# Design review: a minibinder for an OsmC family protein

The target is an OsmC family protein from Liquorilactobacillus.

Target sequence: MAYEVRSILKQVGYQVRSQTGEYTVLADEPVRAGGTAAAPNPVQYLLVALNSCLAITAESIAKNHPEIKLEKFEIVTTGKVKRFADKTSKIAAINVHFNLHTVLAPKEVKTFINSVIKYCTIHSSLDPDIQFNFEIEYL

Starting binder: RIRIFWSINPRSNASPRQNLINAIKIYEDDEEYREWAESGELARLKARARRGEDVDDIQAEFFEGLRENQ

Predicted structure:
């Protein structure tokens, strides 16, 4: 299955309007960077995609394994952008904090989280040189 | 009871200790984290990892530092 996204630069700050299927989203930059602060920037959208993928993967696994009883599942993610002397940049590290409630024993939580990370398409698709650091808090 | 564990750079084939050292280096070398690096805390965490201290204790402090320095 292939996905398509069509994007149009709106000529208003850095506003970019994108269409994918029936959905429309806006991207921009903060005012200090020359944008209009009307929408998240591209790095923020990448983190949204990552968190969405992790959360959906967790739900998909939990639906096939009723013993997991996933109740609270919250993710906070930060991305560290490194800027180089030639003015290029890339994400160097992504730090992910999971906060979840489950009836699983500690070893089972580790197995569950390892599966979530393994089956997350976005995590697997991002540059392997990006250092992903996971912190898992559970109750 | 609240419980915590860490998985540092699980895609890497390096040991958990080496992965932690590599994670620390990213921030030591980053201009936006200069104050954290110049405080000596990152160097201290790295030295503890290299001399064989408990990786979990160091990981806990590293993540605390990340939150405090964002």
């Amino acid at each position: 299955m292939a996905y398509e996204v069509r994007s149009i630069l709106k000529q208003v700050g850095y506003q970019v309007r994108s269409q994918t299927g029936e959905y429309t989203v806006l991207a921009d930059e903060p005012v200090r960077a020359g944008g209009t602060a009307a929408a998240p920037n591209p790095v923020q959208y990448l983190l949204v995609a990552l968190n969405s993928c992790l959360a959906i993967t967790a739900e998909s696994i939990a639906k096939n394994h009723p013993e997991i009883k996933l109740e609270k599942f919250e993710i906070v993610t930060t991305g560290k952008v490194k800027r180089f002397a030639d003015k290029t940049s890339k994400i160097a590290a992504i730090n992910v904090h999971f906060n979840l409630h489950t009836v699983l024993a500690p070893k089972e939580v580790k197995t569950f989280i390892n599966s979530v990370i393994k089956y997350c398409t976005i995590h697997s698709s991002l540059d392997p040189d990006i250092q992903f650091n996971f912190e898992i808090e559970y109750l | 009871r609240i419980r915590i564990f860490w998985s540092i750079n699980p895609r890497s084939n390096a040991s958990p200790r080496q992965n932690l050292i590599n994670a620390i280096k990213i921030y030591e070398d980053d201009e936006e984290y200069r104050e954290w690096a110049e405080s000596g805390e990152l160097a201290r965490l790295k030295a503890r990892a290299r001399r064989g201290e408990d990786v979990d204790d160091i990981q806990a402090e590293f993540f605390e530092g990340l939150r405090e320095n964002q």

All structures here are models, and every effect on binding is a computed estimate that no experiment has checked.

## 1. Binder position 9

With valine in place of Asn9, the binder underperforms the starting design in silico by a wide margin. Asn9 lies in a loop, resting against the target's Gln131 and hydrogen bonding backbone to backbone with Phe132. The variant has no reliable docked model. Valine could in principle keep that bond, so its branched, nonpolar side chain may be what suits the loop poorly.

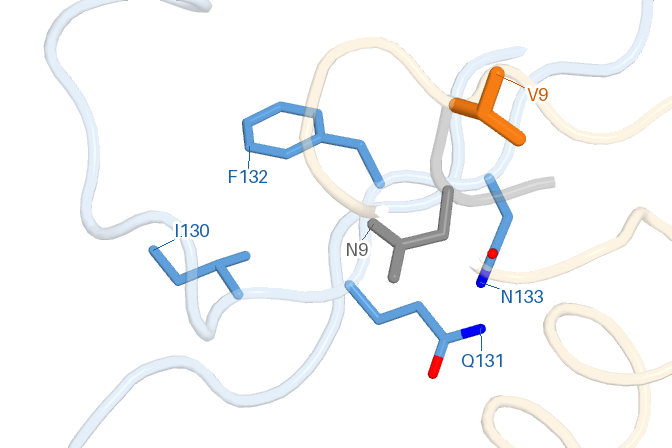
Valine in place of Asn9, overlaid on the earlier pose near target Gln131 and Phe132, with the old side chain gray, the new one orange and target residues blue. Here and below, any dashes link polar atoms that lie close in one sampled model; the text follows the consensus of the predictions, so the two can differ.

## 2. Binder positions 11 and 26

Alanine in place of Arg11, together with tyrosine in place of Ile26, outperforms the starting design in silico. From its loop, Arg11 hydrogen bonds to the target backbone at His123, Leu126, Asp127 and Ile130 and lies against His123, Pro128 and Phe132. Alanine merely grazes His123.

In the binder's first helix, Ile26 contacts target Ala93 and Gln131. Tyrosine keeps Gln131 and adds a hydrogen bond to the backbone of Ala92. The binder's Asn9 also gains hydrogen bonds to target Gln131 and Phe132. This step alone cannot divide the credit, and both swaps carry forward as the running best.

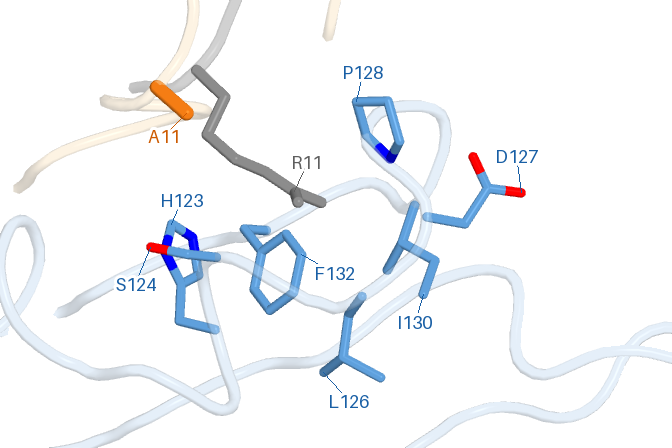
Alanine in place of Arg11, with target His123, Leu126, Asp127, Pro128, Ile130 and Phe132.

## 3. Binder position 27

Phenylalanine in place of Tyr27 heavily underperforms the running best in silico. Tyr27, in the first helix, leans on the target's Gln131 and hydrogen bonds to Asn133. The swap removes only the hydroxyl, yet no dependable pose remains, suggesting that this polar patch needs a hydrogen-bonding partner as well as a ring.

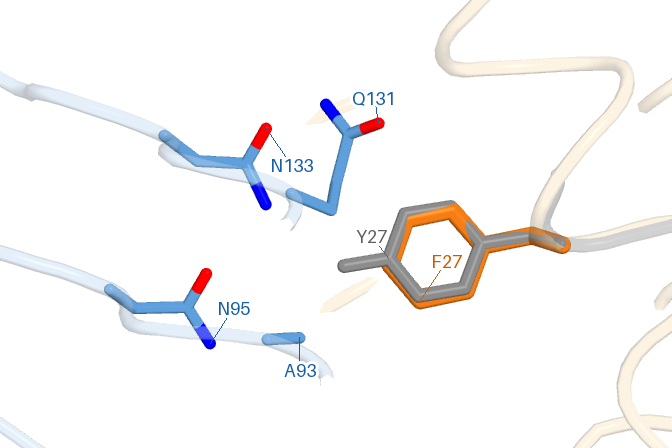
Phenylalanine in place of Tyr27, overlaid on the earlier pose near target Gln131 and Asn133.

## 4. Binder position 26

Given leucine in place of Tyr26, the design underperforms badly in silico, and its placement on the target becomes uncertain. Leucine lacks both the ring that lies against target Gln131 and a hydroxyl to reach the Ala92 backbone. Either loss could matter, although the starting design docks with isoleucine here.

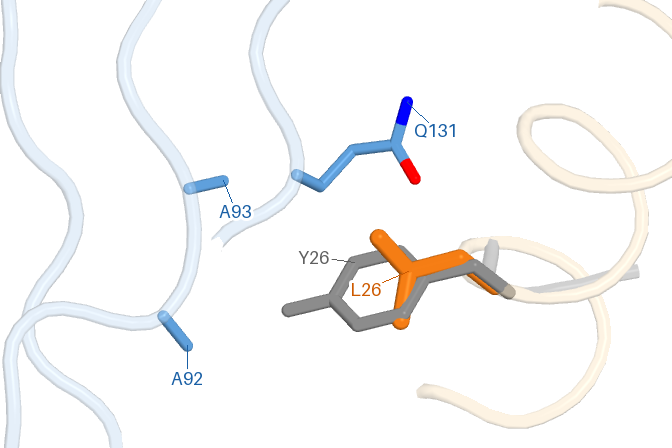
Leucine in place of Tyr26, overlaid on the earlier pose near target Ala92, Ala93 and Gln131.

## 5. Binder position 1

Isoleucine in place of Arg1 greatly underperforms the running best in silico. The terminal arginine only brushes the target's Tyr138 and Leu139, yet the variant yields no trustworthy complex. Such light contact does not explain the drop.

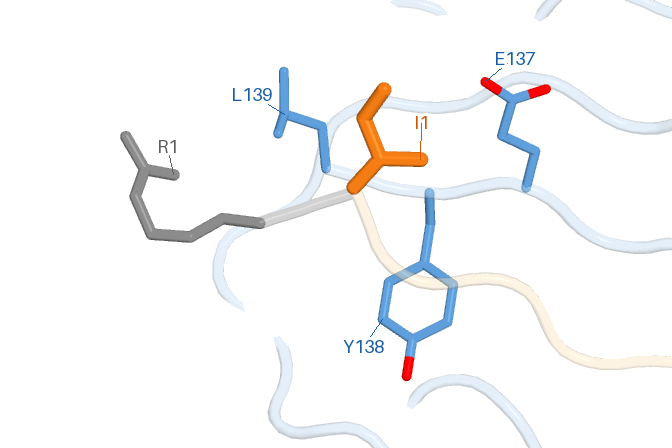
Isoleucine in place of Arg1, overlaid on the earlier pose near target Glu137, Tyr138 and Leu139.

## 6. Binder positions 3 and 6

This step puts valine in place of both Arg3 and Trp6, and the result underperforms severely in silico. Both positions belong to the binder strand that pairs with the target's. Arg3 lies against target Pro106 and Tyr138 and shares a backbone hydrogen bond with the latter, while Trp6 covers Glu135 and hydrogen bonds to it.

The variant finds no convincing pose. Valine suits strands, but probably lacks the reach and polar groups these contacts use. Neither swap can be blamed alone.

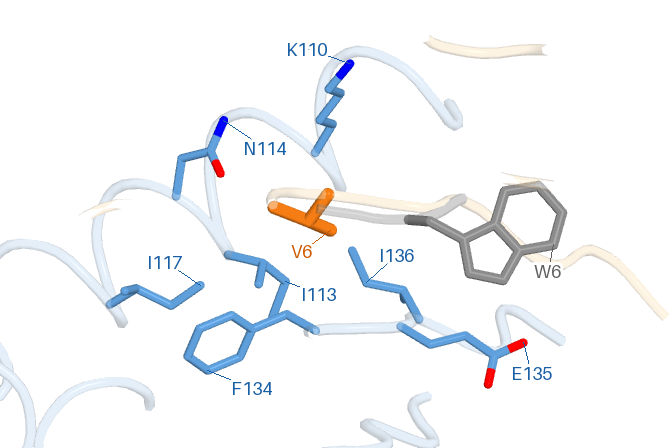
Valine in place of Trp6, with target Phe134, Glu135 and Ile136.

## 7. Binder positions 6 and 9

Phenylalanine in place of Trp6, combined with valine in place of Asn9, underperforms the running best by a long way in silico. Phenylalanine has no ring NH to offer target Glu135, and valine cannot make asparagine's side-chain hydrogen bonds around Gln131 and Phe132. Docking is again unresolved. Since Val9 is damaging by itself in step 1, this says little about Phe6.

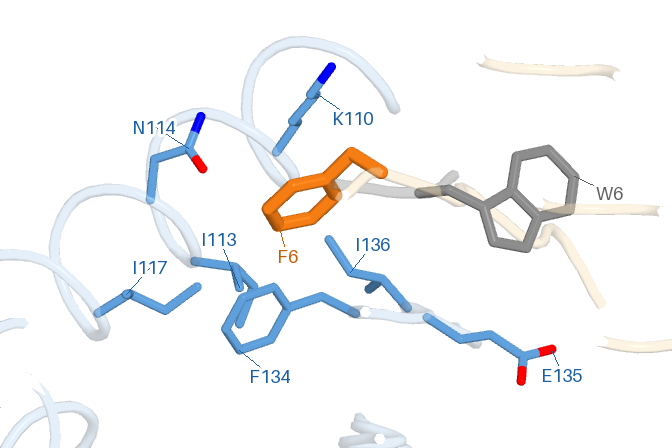
Phenylalanine in place of Trp6, with target Phe134, Glu135 and Ile136.

## 8. Binder position 11

With arginine in place of Ala11, restoring the original residue, the binder underperforms sharply in silico. Arginine again lies against target His123 and hydrogen bonds to the backbone of His123, Leu126 and Asp127. Meanwhile, the binder's Trp6 loses its hydrogen bond to target Glu135, and its Leu66 leaves Asn133.

This reversal isolates alanine as the favored choice when Tyr26 is present. The arginine's extra bonds may come at the expense of the fit elsewhere.

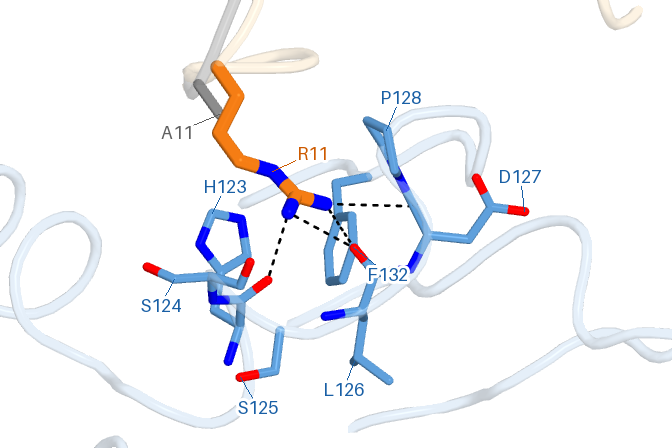
Arginine in place of Ala11, with target His123, Leu126 and Asp127.

## 9. Binder position 63

In silico, methionine in place of Phe63 underperforms the running best by a large margin. From the binder's fourth helix, Phe63 spans target Asn133, Phe134 and Glu135. Methionine reaches only Asn133, and the binder's Leu66 loses touch with that residue. A broad, rigid ring appears to cover this stretch of strand better than a flexible chain.

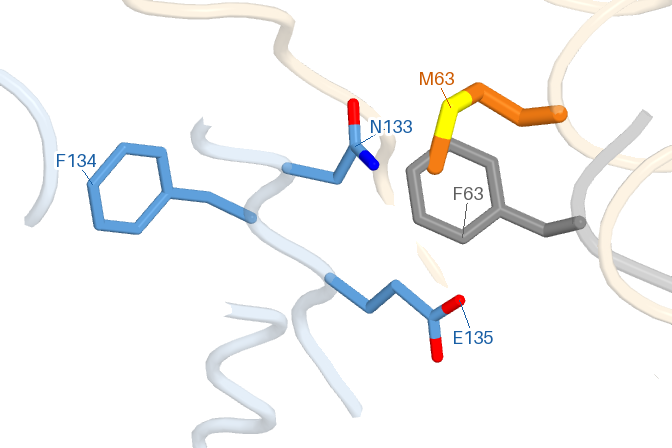
Methionine in place of Phe63, with target Asn133, Phe134 and Glu135.

## 10. Binder positions 3 and 10

Leucine in place of Arg3 and aspartate in place of Pro10 together underperform steeply in silico. Leu3 meets target Glu137, giving up Pro106 and Tyr138, backbone bond included. Pro10 rests on the hydrophobic Ile117 and Phe134 of the target, whereas the charged Asp10 moves to Pro128 and bonds with its backbone. The binder's Phe5 also loses target Val109. The strand seems to slip out of alignment, and either swap could be responsible.

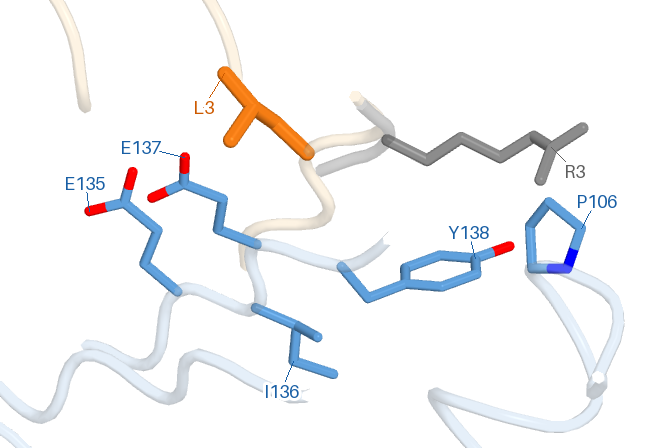
Leucine in place of Arg3, with target Pro106, Glu137 and Tyr138.

## 11. Binder positions 23 and 26

The variant with asparagine in place of Ala23 and leucine in place of Tyr26 strongly underperforms in silico. In the first helix, Ala23 hardly reaches target Gln131, while asparagine presses against it and hydrogen bonds to Asn133. Leu26 keeps Gln131 but has no bond to Ala92.

The binder shifts, and its Arg3 loses both the contact with target Pro106 and the backbone bond to Tyr138. The added polar contact does not make up for a swap already costly in step 4.

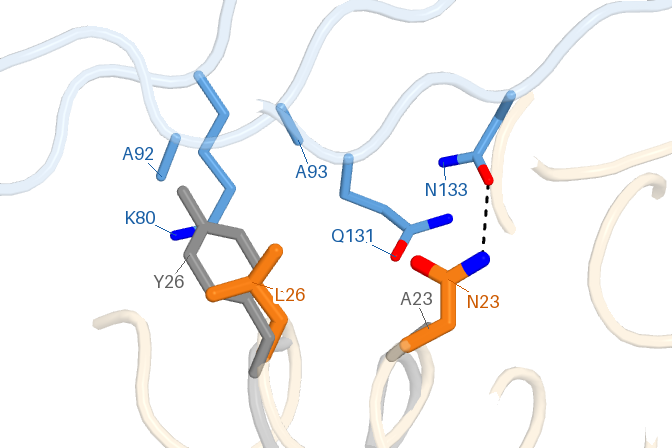
Asparagine in place of Ala23 and leucine in place of Tyr26 near target Ala92, Gln131 and Asn133, with the old binder overlaid on the new pose.

## 12. Binder position 3

Glutamine in place of Arg3 far underperforms the running best in silico. It keeps the packing and backbone bond with target Tyr138 and adds another hydrogen bond there, but it no longer reaches Pro106. Farther off, the binder's Leu66 loses target Asn133. Arginine's long aliphatic stem may be what counts, since it can bridge Pro106 and Tyr138.

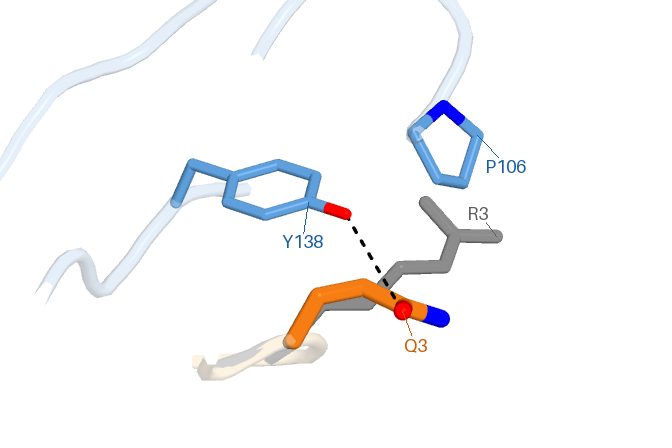
Glutamine in place of Arg3, with target Pro106 and Tyr138.

## 13. Binder positions 26 and 36

With alanine in place of Tyr26 and phenylalanine in place of Trp36, the design underperforms drastically in silico. No credible binding mode emerges. Alanine removes the side chain that reaches target Ala92 and Gln131. Trp36, in the second helix, has no consistent target contact but might support the binder's fold. The two effects cannot be separated.

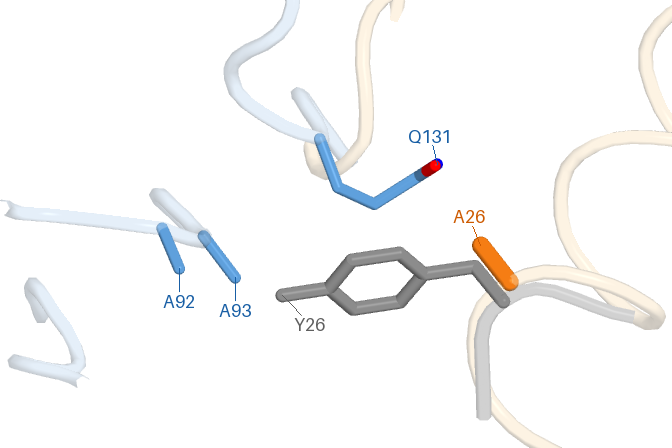
Alanine in place of Tyr26, overlaid on the earlier pose near target Ala92, Ala93 and Gln131.

## 14. Binder position 8

Tyrosine in place of Ile8 underperforms by a wide gap in silico. Ile8, on the binder strand, only skims target Gln131, Phe132 and Asn133. Tyrosine lies against Phe132 and Phe134, bonds to the Phe132 backbone through its own, and hydrogen bonds to His123.

However, the binder moves, and its Ile2 takes over the backbone bond to target Tyr138 from Arg3, which also loses Pro106. Accommodating the ring apparently pulls the strand out of register.

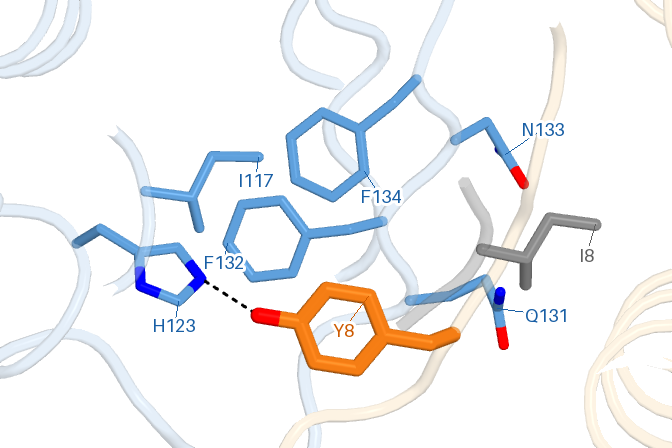
Tyrosine in place of Ile8, with target His123, Phe132 and Phe134.

## 15. Binder positions 23 and 70

Pairing proline in place of Ala23 with asparagine in place of Gln70 gives a design that underperforms heavily in silico. Its docking is unreliable, although Ala23 only grazes target Gln131 and the terminal Gln70 scarcely meets Thr78 and Asn95. Proline could distort the first helix, but neither swap is tested alone.

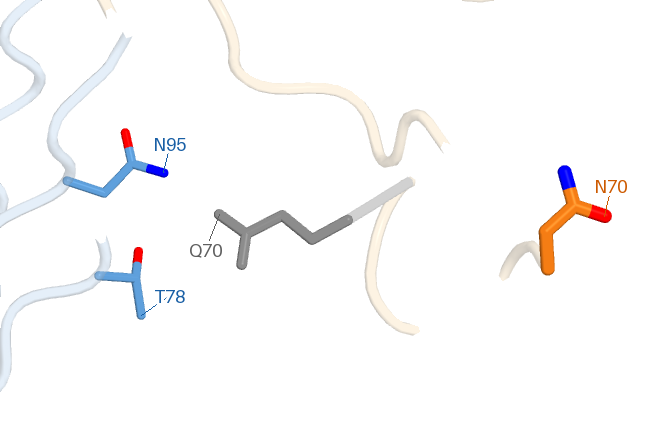
Asparagine in place of Gln70, overlaid on the earlier pose near target Thr78 and Asn95.

## 16. Binder position 32

A binder with leucine in place of Glu32 greatly underperforms the running best in silico. Glu32 sits in a loop, lying against the target's Lys80 and forming a salt bridge with it. Leucine cannot pair with that charge, which plausibly explains why the variant has no well-defined pose.

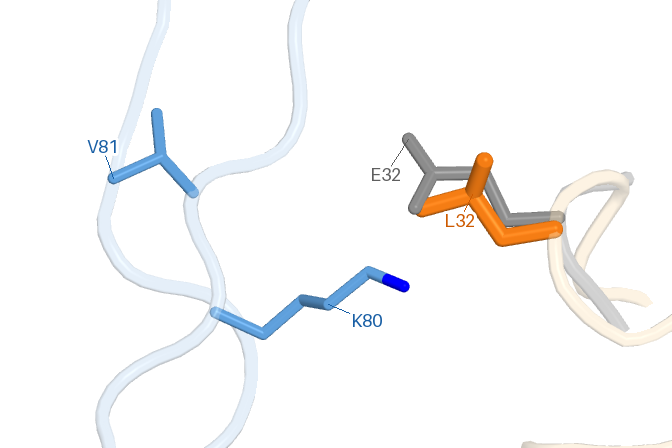
Leucine in place of Glu32, overlaid on the earlier pose near target Lys80 and Val81.

## 17. Binder position 7

Methionine in place of Ser7 outperforms the running best in silico. Serine, on the binder strand, contributes a backbone hydrogen bond to target Phe134. Methionine keeps it and extends to Ile113 and Asn114 on the target's helix. The long, nonpolar side chain probably fills space that serine leaves open, without disturbing the strand pairing. This swap is kept.

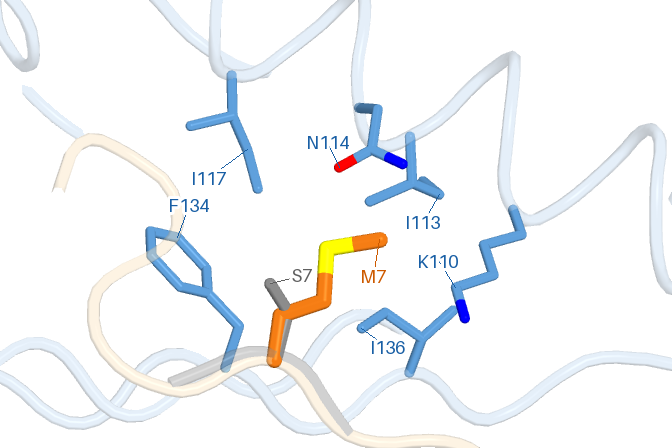
Methionine in place of Ser7, with target Ile113, Asn114 and Phe134.

## The final design

The best design overall carries Met7, Ala11 and Tyr26, and it far outperforms the starting binder in silico, with a confidently predicted interface.

Final binder: RIRIFWMINPASNASPRQNLINAIKYYEDDEEYREWAESGELARLKARARRGEDVDDIQAEFFEGLRENQ

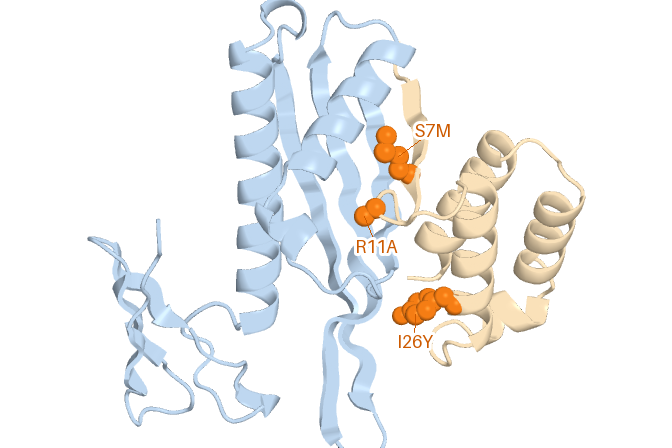
The whole final complex, with the target pale blue, the binder pale orange and the side chains that differ from the start as orange spheres.

## What this target wants

The predictions favor a binder strand paired with the target's strand, with backbone bonds from binder positions 3, 5, 7 and 9 to target Tyr138, Ile136, Phe134 and Phe132. Toward the target's helix, they favor long or hydrophobic side chains: Arg3 on Pro106, Phe5 on Val109, Lys110 and Ile113, Met7 on Ile113 and Asn114, and Pro10 on Ile117. The evidence for Phe5 is its contacts alone, and Pro10 and Trp6 are only changed alongside other residues.

Along the target strand's polar side, the models favor aromatic and hydrogen-bonding groups: Asn9 and Tyr26 at Gln131, Tyr27 at Gln131 and Asn133, Trp6 at Glu135, and Phe63 across Asn133 to Glu135. Tyr26 retains its Gln131 contact in the final model, though its Ala92 bond is not evident there. Target Lys80 appears to want an acidic partner such as Glu32.

The predictions argue against making binder positions 1, 9, 27 or 32 purely nonpolar, shortening Arg3, or removing the rings at 26 and 63. They also disfavor tyrosine at 8 and arginine at 11, where added local contacts come with losses along the paired strand.